# Designing an antibody Fv against a Lactobacillus S-layer protein

A loop tyrosine sits among arginines and lysines at this site on the target, the S-layer protein C-terminal domain-containing protein from Lactobacillus. All structures and outcomes here are computed, not measured, and real binding may differ.

Target sequence: MVYPETVRLTDGVLAYKLTDNQYVLAANIDGTLRKLKHNAYVYQTGSKRANHRLLRKGRYIRTYGAPYQFKNGKLYYRIGGPKKQYVKVRNFK

Starting Fv: VH: QVQLQESGGGLVQPRGSLKLSCAASGFTFSDYHMNWVRQAPGKGLEWVARIESEDDDYATYYADSVRDRFTISRDDSQSMLYLQMNNLKTEDTGIYYCVRETLEYGMDYWGQGTTLTVSS VL: DIQLTQSPSSLAVSAGEKVTMNCKSSQNPSNDPLYEDGDAWYRQKPGQSPKLLIYWTSDRYSGVPDRFTGSGSGTDFTLTISSVQAEDLAVYYCKQSSPKDTFGGGTKLEIK

Computed backbone of the complex, before any changes:
């Protein structure tokens, strides 16, 4: 695992250095804890559910990276580890 | 004031077809999941179908007992919910309720129901 | 598909008594602590449409008196009425979603 020494890229975004020419964004590794303001479905893709359960309002969910837009035009945060799991950004507002 | 008014019930022969309607008012219809729930005479509640809100891309789900025979649809511009029922069976007889749903509360408002009788 | 088994199927009590009714789900509980597998409770008075009483296992819907208490965990859920009133004559249904909704068979409450 990469240790916590980060570098600041030219756009101001923090990253971990892998090699002289390769970087990975810190937000994609460390994640951001966000509180759900609404009950939320979990998606595998923008319109396809990853499971049949709900995440309850008030829980803290770790999100990774910037919002992702699927073909339906809606914005999602990636959650979870290697699984493709997304929650709509609107549920955190 | 929230209102859900079902219509279109009646007497139909087996293997017949009928379309139920539900007129909604008093809330922003496109924000809500909508369901049909039925109740046979003297029996319990049976969920039939759901069509999800615009935000959830109008995804549909059906009970196994009605899959491939019933089609749920909605017209958000007119605040209408529909249930097209084909190849009707006597066991489809009952009161059909139009039901509003949110992820926070579940099925929080129910109409008064419309009665379907499937009989020879 | 989920199956919900309610018990008892019916009961009769005197006004003022405490009533407990149960709902058992065939659904396995989630191992992920971020998810909840809660149930809901609906009351259907004679000749009326069902009304929401309890959502997410224990939360009372707006306007529901505090004599109604929901509880449970895992596969076992309970509705308790602490001091039954005459207006509580009804059939009570539990419900779960996954992703097809399932209702229990109902518990009929009568007042002696």
């Amino acid at each position: 695992m990469v240790y916590p020494e980060t570098v600041r890229l030219t756009d101001g975004v923090l990253a971990y250095k892998l090699t002289d020419n390769q970087y990975v964004l810190a937000a994609n590794i460390d994640g951001t804890l966000r509180k759900l303001k609404h009950n939320a479905y979990v998606y595998q893709t923008g319109s396809k559910r990853a499971n049949h359960r709900l995440l309850r309002k008030g829980r803290y969910i770790r999100t990774y990276g910037a919002p992702y837009q699927f073909k339906n035009g809606k914005l999602y945060y990636r959650i979870g580890g290697p699984k493709k799991q997304y929650v709509k950004v609107r549920n955190f507002k | 004031q929230v209102q859900l008014q079902e219509s279109g019930g009646g007497l139909v022969q087996p293997r017949g077809s009928l379309k139920l309607s539900c007129a909604a008012s008093g809330f922003t219809f496109s924000d809500y999941h909508m369901n049909w729930v039925r109740q046979a005479p003297g029996k319990g509640l049976e969920w039939v179908a759901r069509i999800e809100s615009e935000d959830d891309d109008y995804a549909t789900y059906y009970a196994d007992s009605v899959r491939d025979r019933f089609t749920i649809s909605r017209d958000d511009s007119q605040s209408m919910l529909y249930l097209q029922m084909n190849n009707l069976k006597t066991e489809d007889t009952g009161i059909y309720y139009c039901v509003r749903e949110t992820l926070e509360y579940g099925m929080d408002y129910w109409g008064q129901g419309t009665t379907l009788t499937v009989s020879s | 598909d989920i199956q919900l088994t309610q018990s008892p199927s019916s009961l009769a009590v005197s006004a003022g008594e405490k009533v407990t009714m149960n709902c058992k789900s065939s659904q396995n509980p989630s191992n992920d602590p971020l998810y909840e597998d809660g149930d809901a409770w609906y009351r259907q008075k004679p000749g009326q449409s069902p009304k929401l009483l309890i959502y997410w296992t224990s939360d009372r819907y707006s306007g529901v008196p505090d004599r109604f208490t929901g509880s449970g965990s895992g596969t076992d859920f309970t509705l308790t009425i602490s001091s039954v009133q005459a207006e509580d004559l009804a059939v009570y249904y539990c419900k779960q979603s996954s992703p097809k909704d399932t209702f229990g068979g109902g518990t009929k409450l009568e007042i002696k």

Numbering is sequential along each chain. Binder residues are labelled VH or VL; unlabelled residues belong to the target. The starting Fv serves as the current lead until a candidate outranks it.

## Candidate 1

With proline in place of VH Leu103 and lysine in place of VH Glu104, how does binding stack up against the current lead?

Prediction: Behind it. In CDR-H3, the leucine rests against Asn39, Tyr41 and Leu54, and its backbone hydrogen-bonds to Asn39. The candidate has no reliable pose. Proline may distort the loop, while lysine brings positive charge near Lys57.

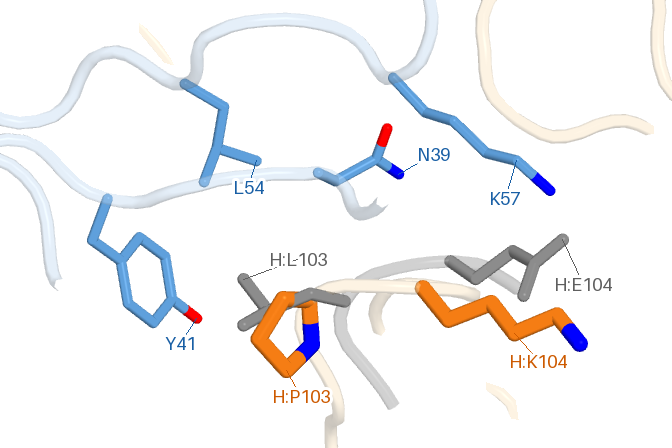
VH Leu103 to proline and VH Glu104 to lysine, old side chains gray and new orange, with target Asn39, Tyr41, Leu54 and Lys57 in blue. Here and below, any dashes link polar atoms that lie close in one sampled model; the text goes by what most predictions agree on, which may be fewer bonds.

## Candidate 2

With histidine in place of VL Tyr35 and glycine in place of VL Ser98, how does binding compare with the current lead?

Prediction: It binds worse. The CDR-L1 tyrosine lies against Val42, Arg53, Leu54 and Leu55 and hydrogen-bonds to Asn51; the serine only grazes His52. No dependable pose emerges, but histidine's smaller ring may cover the tyrosine's patch poorly.

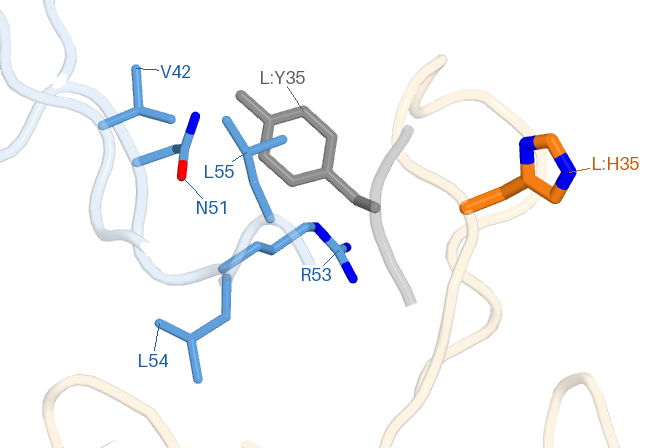
VL Tyr35 to histidine, overlaid on the earlier pose, with Val42, Asn51, Arg53, Leu54 and Leu55.

## Candidate 3

Do asparagine in place of VH Asp55 and glycine in place of VH Asp56 reduce affinity?

Prediction: Yes, sharply. Both CDR-H2 aspartates form salt bridges with Lys88; the first also pairs with Arg90, and the second hydrogen-bonds to Tyr43. The candidate cannot be placed confidently, plausibly because neutral residues leave this basic patch short of partners.

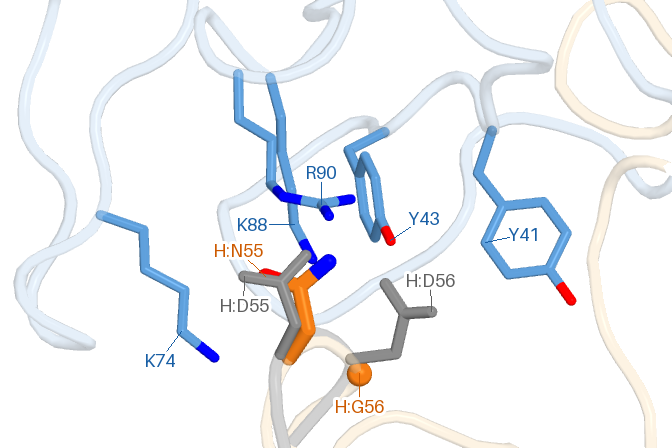
VH Asp55 to asparagine and VH Asp56 to glycine, overlaid on the earlier pose, with Tyr43, Lys74, Lys88 and Arg90.

## Candidate 4

How does a candidate with glutamate in place of VH Asp56 and aspartate in place of VL Gly38 stack up on binding?

Prediction: Far ahead, and both substitutions enter the current lead. The longer glutamate keeps the contacts with Tyr41, Tyr43 and Lys88 and adds a salt bridge to Arg49. VH Glu52 also gains Arg49, though hydrogen bonds from it and other binder residues are lost. VL position 38 makes no stable contact either way. The extra reach is a likely explanation, but neither substitution is tested alone.

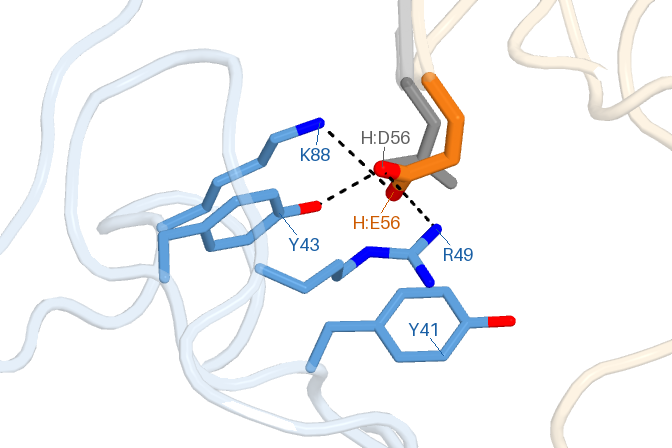
VH Asp56 to glutamate, with Tyr41, Tyr43, Arg49 and Lys88.

## Candidate 5

With asparagine in place of VH Glu52 and serine in place of VL Pro99, how does binding compare?

Prediction: It binds much worse. Asparagine gives up the salt bridge to Arg49, and VH Glu56 loses that arginine too. Serine touches His52 as proline does, so the lost charge pairing seems the likelier cause.

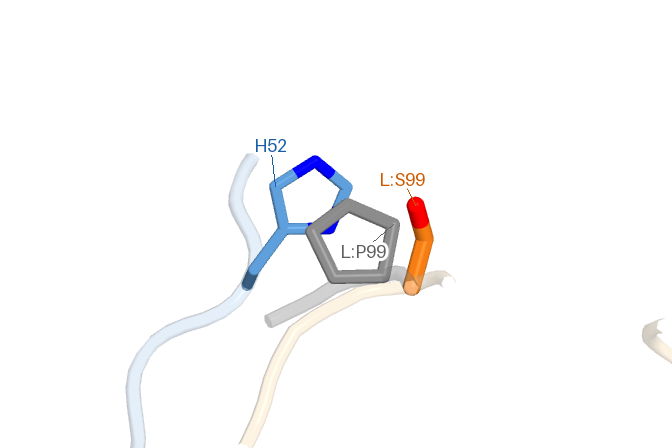
VL Pro99 to serine, beside His52.

## Candidate 6

Do phenylalanine in place of VH His33 and aspartate in place of VH Glu56 lower affinity?

Prediction: Yes, greatly, and the pose becomes uncertain. The CDR-H1 histidine hydrogen-bonds to Tyr41, which a phenylalanine side chain cannot do. The shorter aspartate may also fall short of Arg49.

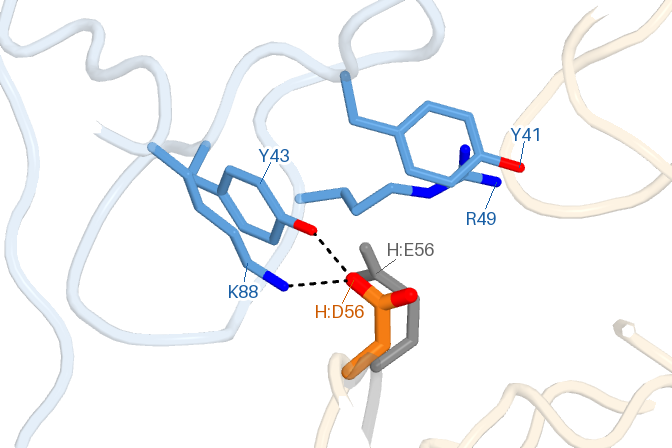
VH Glu56 to aspartate, with Tyr41, Tyr43, Arg49 and Lys88.

## Candidate 7

With glutamine in place of VH Glu56 and proline in place of VH Leu103, where does binding stand against the current lead?

Prediction: Far behind, with no trustworthy pose. Glutamine has glutamate's length but lacks the charge that pairs with Arg49 and Lys88. Proline may also disturb the backbone hydrogen bond to Asn39.

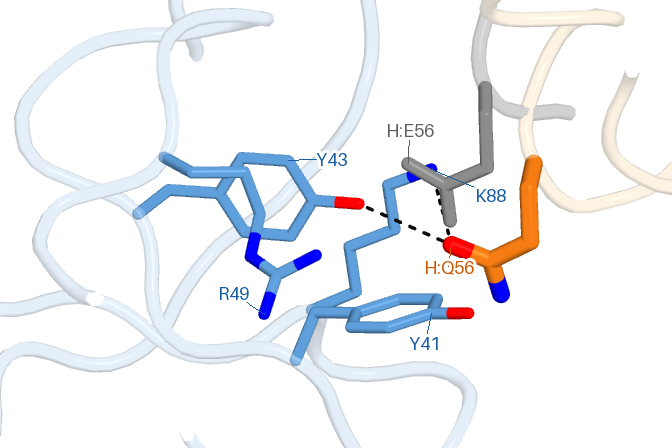
VH Glu56 to glutamine, with Tyr41, Tyr43, Arg49 and Lys88.

## Candidate 8

Given glutamate in place of VH Asp55 and aspartate in place of VH Glu56, how does binding compare?

Prediction: It binds worse. VH Glu55 keeps the salt bridges to Lys88 and Arg90 but not Lys74, and VH Asp56 loses Arg49. Net charge is unchanged, which suggests that the placement of each carboxylate matters.

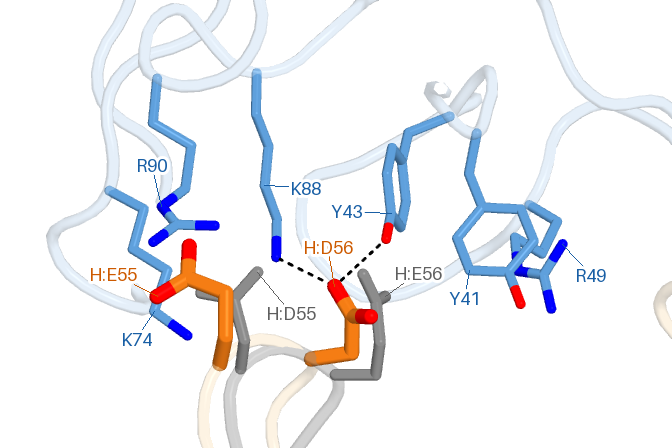
VH Asp55 to glutamate and VH Glu56 to aspartate, with Arg49, Lys74, Lys88 and Arg90.

## Candidate 9

Do aspartate in place of VL Glu36 and tyrosine in place of VL Trp56 reduce affinity?

Prediction: Yes, by a wide margin. The shorter CDR-L1 acid keeps Arg59 but trades its Arg56 salt bridge for a hydrogen bond to that residue's backbone. The CDR-L2 tyrosine still lies against Leu54 and Arg56 and adds a hydrogen bond to Asn39. VH Glu56 loses Arg49, so the missing salt bridges may outweigh the gains.

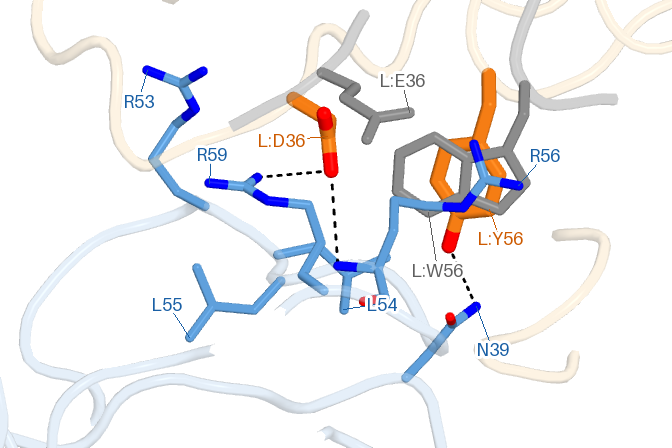
VL Glu36 to aspartate and VL Trp56 to tyrosine, with Asn39, Leu54, Arg56 and Arg59.

## Candidate 10

With glutamate in place of VH Asp55 and threonine in place of VL Ser98, how does binding stack up against the current lead?

Prediction: Ahead of it, and both substitutions are carried forward. With VH Glu56 beside it this time, the new glutamate retains salt bridges to Lys74, Lys88 and Arg90. Threonine, like serine, only brushes His52. These essentially unchanged contacts do not explain the gain.

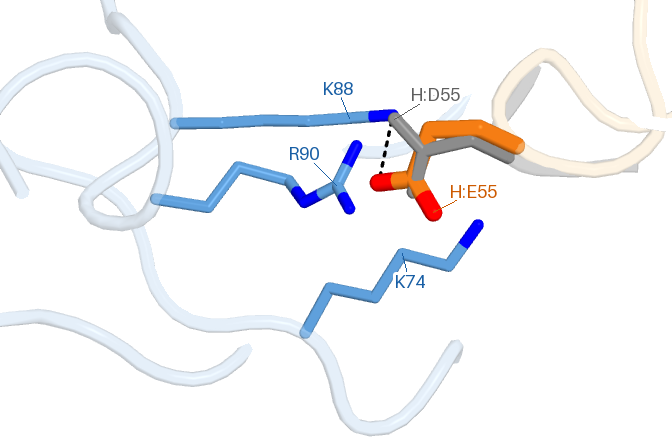
VH Asp55 to glutamate, with Lys74, Lys88 and Arg90.

## Candidate 11

With aspartate in place of VH Thr102 and glutamate in place of VL Pro99, how does binding compare?

Prediction: It binds better and becomes the current lead. VH position 102 has no stable contact before or after, and the CDR-L3 glutamate touches His52 less than proline does. However, VH Glu104 gains a hydrogen bond to Asn39 and a salt bridge to Arg56, while some packing against Asn39 and Leu54 is lost. The benefit may be indirect, through loop position or general attraction to a basic surface.

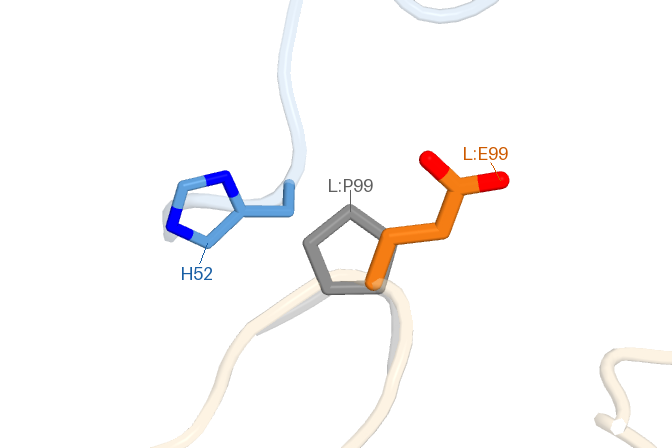
VL Pro99 to glutamate, beside His52.

## Candidate 12

Do aspartate in place of VH Glu52 and isoleucine in place of VH Leu103 weaken affinity?

Prediction: Yes, severely. Aspartate still pairs with Arg49, but VH Arg50 now sits close to that like charge. Isoleucine, which branches nearer the backbone, touches Asn39 and Leu54 but loses Tyr41. Either repulsion or poorer fit could be responsible.

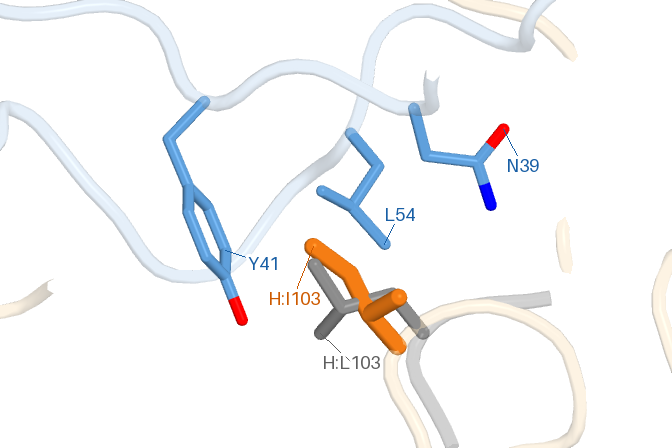
VH Leu103 to isoleucine, with Asn39, Tyr41 and Leu54.

## Candidate 13

How does a candidate with asparagine in place of VH Leu103 and glutamine in place of VH Glu104 stack up on binding?

Prediction: Behind the current lead. Polar asparagine preserves the backbone bond to Asn39 but no longer rests against Tyr41 or Leu54. Neutral glutamine loses Arg56 and Lys57 and merely grazes Asn39. Lost packing and lost charge may both contribute.

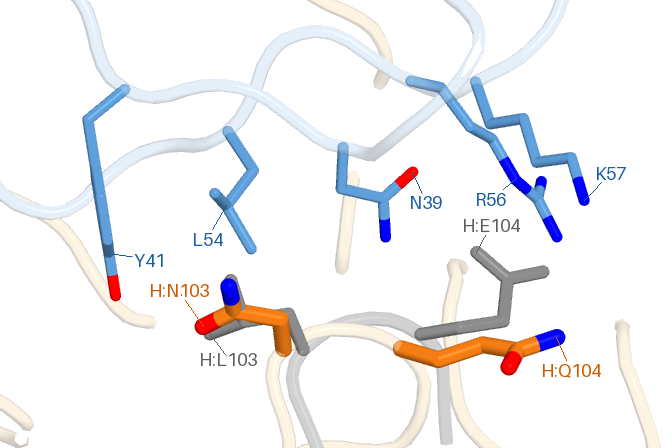
VH Leu103 to asparagine and VH Glu104 to glutamine, with Asn39, Tyr41, Leu54, Arg56 and Lys57.

## Candidate 14

With tryptophan in place of both VH Leu103 and VL Ser30, how does binding compare?

Prediction: It binds worse. VH Trp103 covers Asn39, Tyr41 and Leu54, and VL Trp30 leans on Arg53, which serine hardly reaches. Yet VL Tyr35 loses its hydrogen bond to Asn51, and VL Glu36 its bond to Arg53 and salt bridge to Arg56. The added bulk may displace CDR-L1.

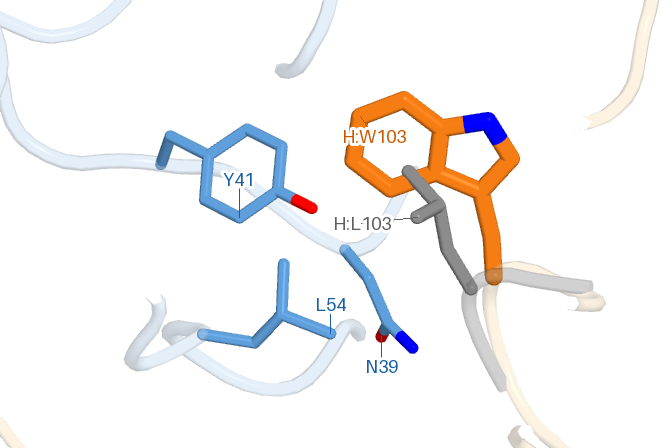
VH Leu103 to tryptophan, with Asn39, Tyr41 and Leu54.

## Candidate 15

Do phenylalanine in place of VH Leu103 and glutamine in place of VL Glu36 reduce affinity?

Prediction: Yes, they reduce it. Phenylalanine keeps Tyr41 but loses Leu54, which VL Tyr35 also releases. Glutamine retains the backbone bond to Arg53 but gives up the salt bridges to Arg56 and Arg59, which probably favor an acid.

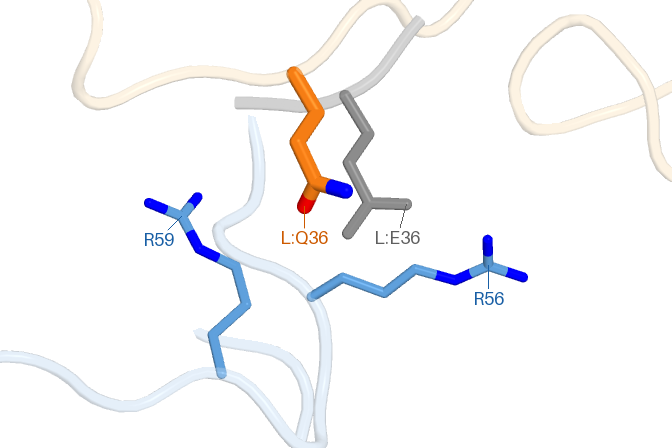
VL Glu36 to glutamine, with Arg56 and Arg59.

## Candidate 16

With leucine in place of VL Trp56 and threonine in place of VL Ser97, where does binding stand against the current lead?

Prediction: Far behind it. Leucine still touches Arg56, but VH Glu104 and VL Glu36 both lose their salt bridges to that arginine. Threonine drops a faint contact with His52. The broad tryptophan ring may help hold Arg56 where the acids can reach it.

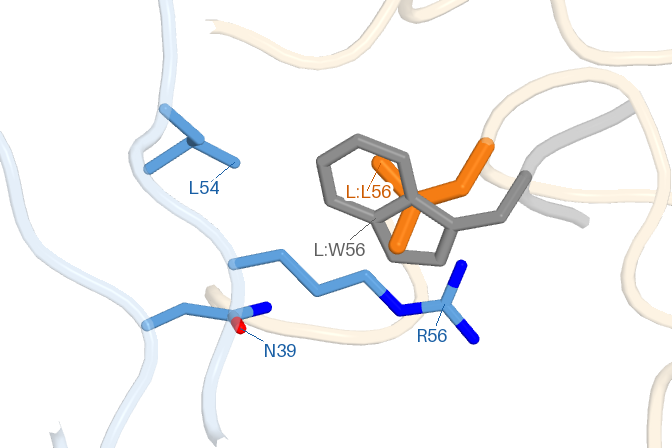
VL Trp56 to leucine, with Asn39, Leu54 and Arg56.

## Candidate 17

Given isoleucine in place of VH Glu52 and tryptophan in place of VH Glu56, how does binding compare?

Prediction: It binds much worse, and no convincing pose is found. Both glutamates pair with Arg49, and VH Glu56 also with Lys88. Bulky, uncharged replacements probably suit this charged patch poorly.

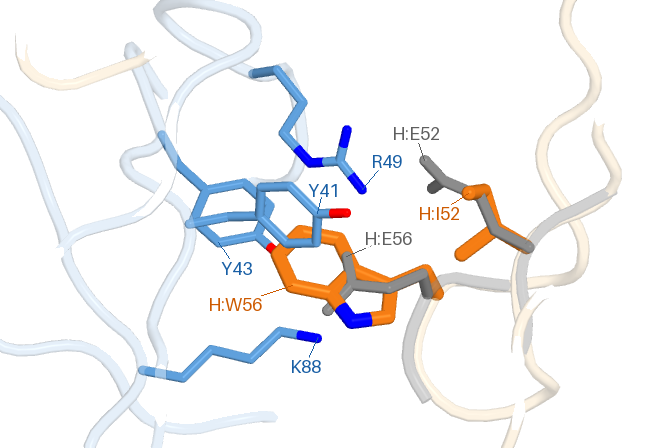
VH Glu52 to isoleucine and VH Glu56 to tryptophan, overlaid on the earlier pose, with Tyr41, Tyr43, Arg49 and Lys88.

## Candidate 18

Do tryptophan in place of VL Tyr55 and leucine in place of VL Glu99 lower affinity?

Prediction: Yes, they lower it. The framework tyrosine only skims Arg56, as the glutamate does His52, and neither replacement makes a stable contact. VH Glu104 loses its bonds to Asn39 and Arg56, suggesting an indirect cost that new CDR-L3 contacts with His52 do not repay.

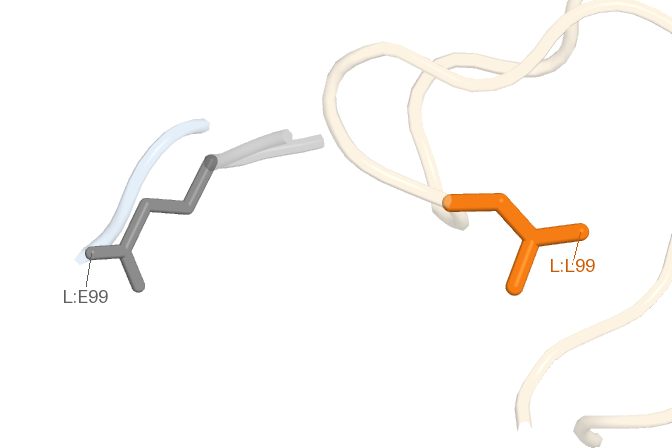
VL Glu99 to leucine, with the old binder overlaid on the new pose and no target residue near enough to draw.

## What the predictions favor

Candidate 11 is the best design overall, with a confidently modelled interface and predicted binding far better than the start. It carries VH Glu55, VH Glu56, VH Asp102, VL Asp38, VL Thr98 and VL Glu99.

Final Fv: VH: QVQLQESGGGLVQPRGSLKLSCAASGFTFSDYHMNWVRQAPGKGLEWVARIESEEEDYATYYADSVRDRFTISRDDSQSMLYLQMNNLKTEDTGIYYCVREDLEYGMDYWGQGTTLTVSS VL: DIQLTQSPSSLAVSAGEKVTMNCKSSQNPSNDPLYEDDDAWYRQKPGQSPKLLIYWTSDRYSGVPDRFTGSGSGTDFTLTISSVQAEDLAVYYCKQSTEKDTFGGGTKLEIK

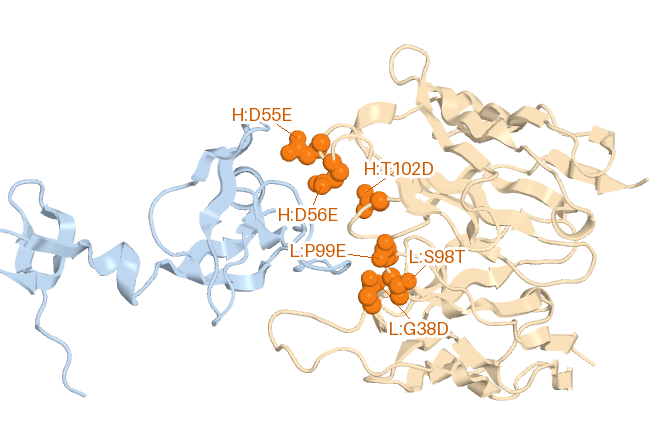
The final complex, with the target pale blue, the binder pale orange and side chains that differ from the start as orange spheres.

Because substitutions come in pairs, preferences at single positions are inferences. Above all, the predictions favor acids with enough reach. In CDR-H2, VH Glu52, VH Glu55 and VH Glu56 together engage Arg49, Lys74, Lys88 and Arg90. Elsewhere, VH Glu104, VL Glu36 and VL Asp59 converge on Arg56.

Among these charges, the predictions favor closely fitted side chains: VH Leu103 against Tyr41 and Leu54, VH His33 hydrogen-bonded to Tyr41, VL Tyr35 along Arg53 to Leu55, and VL Trp56 against Arg56. They disfavor neutralizing or shortening the bridging acids, shrinking those VL aromatics, and replacing VH Leu103 with proline or a polar, differently branched or aromatic side chain.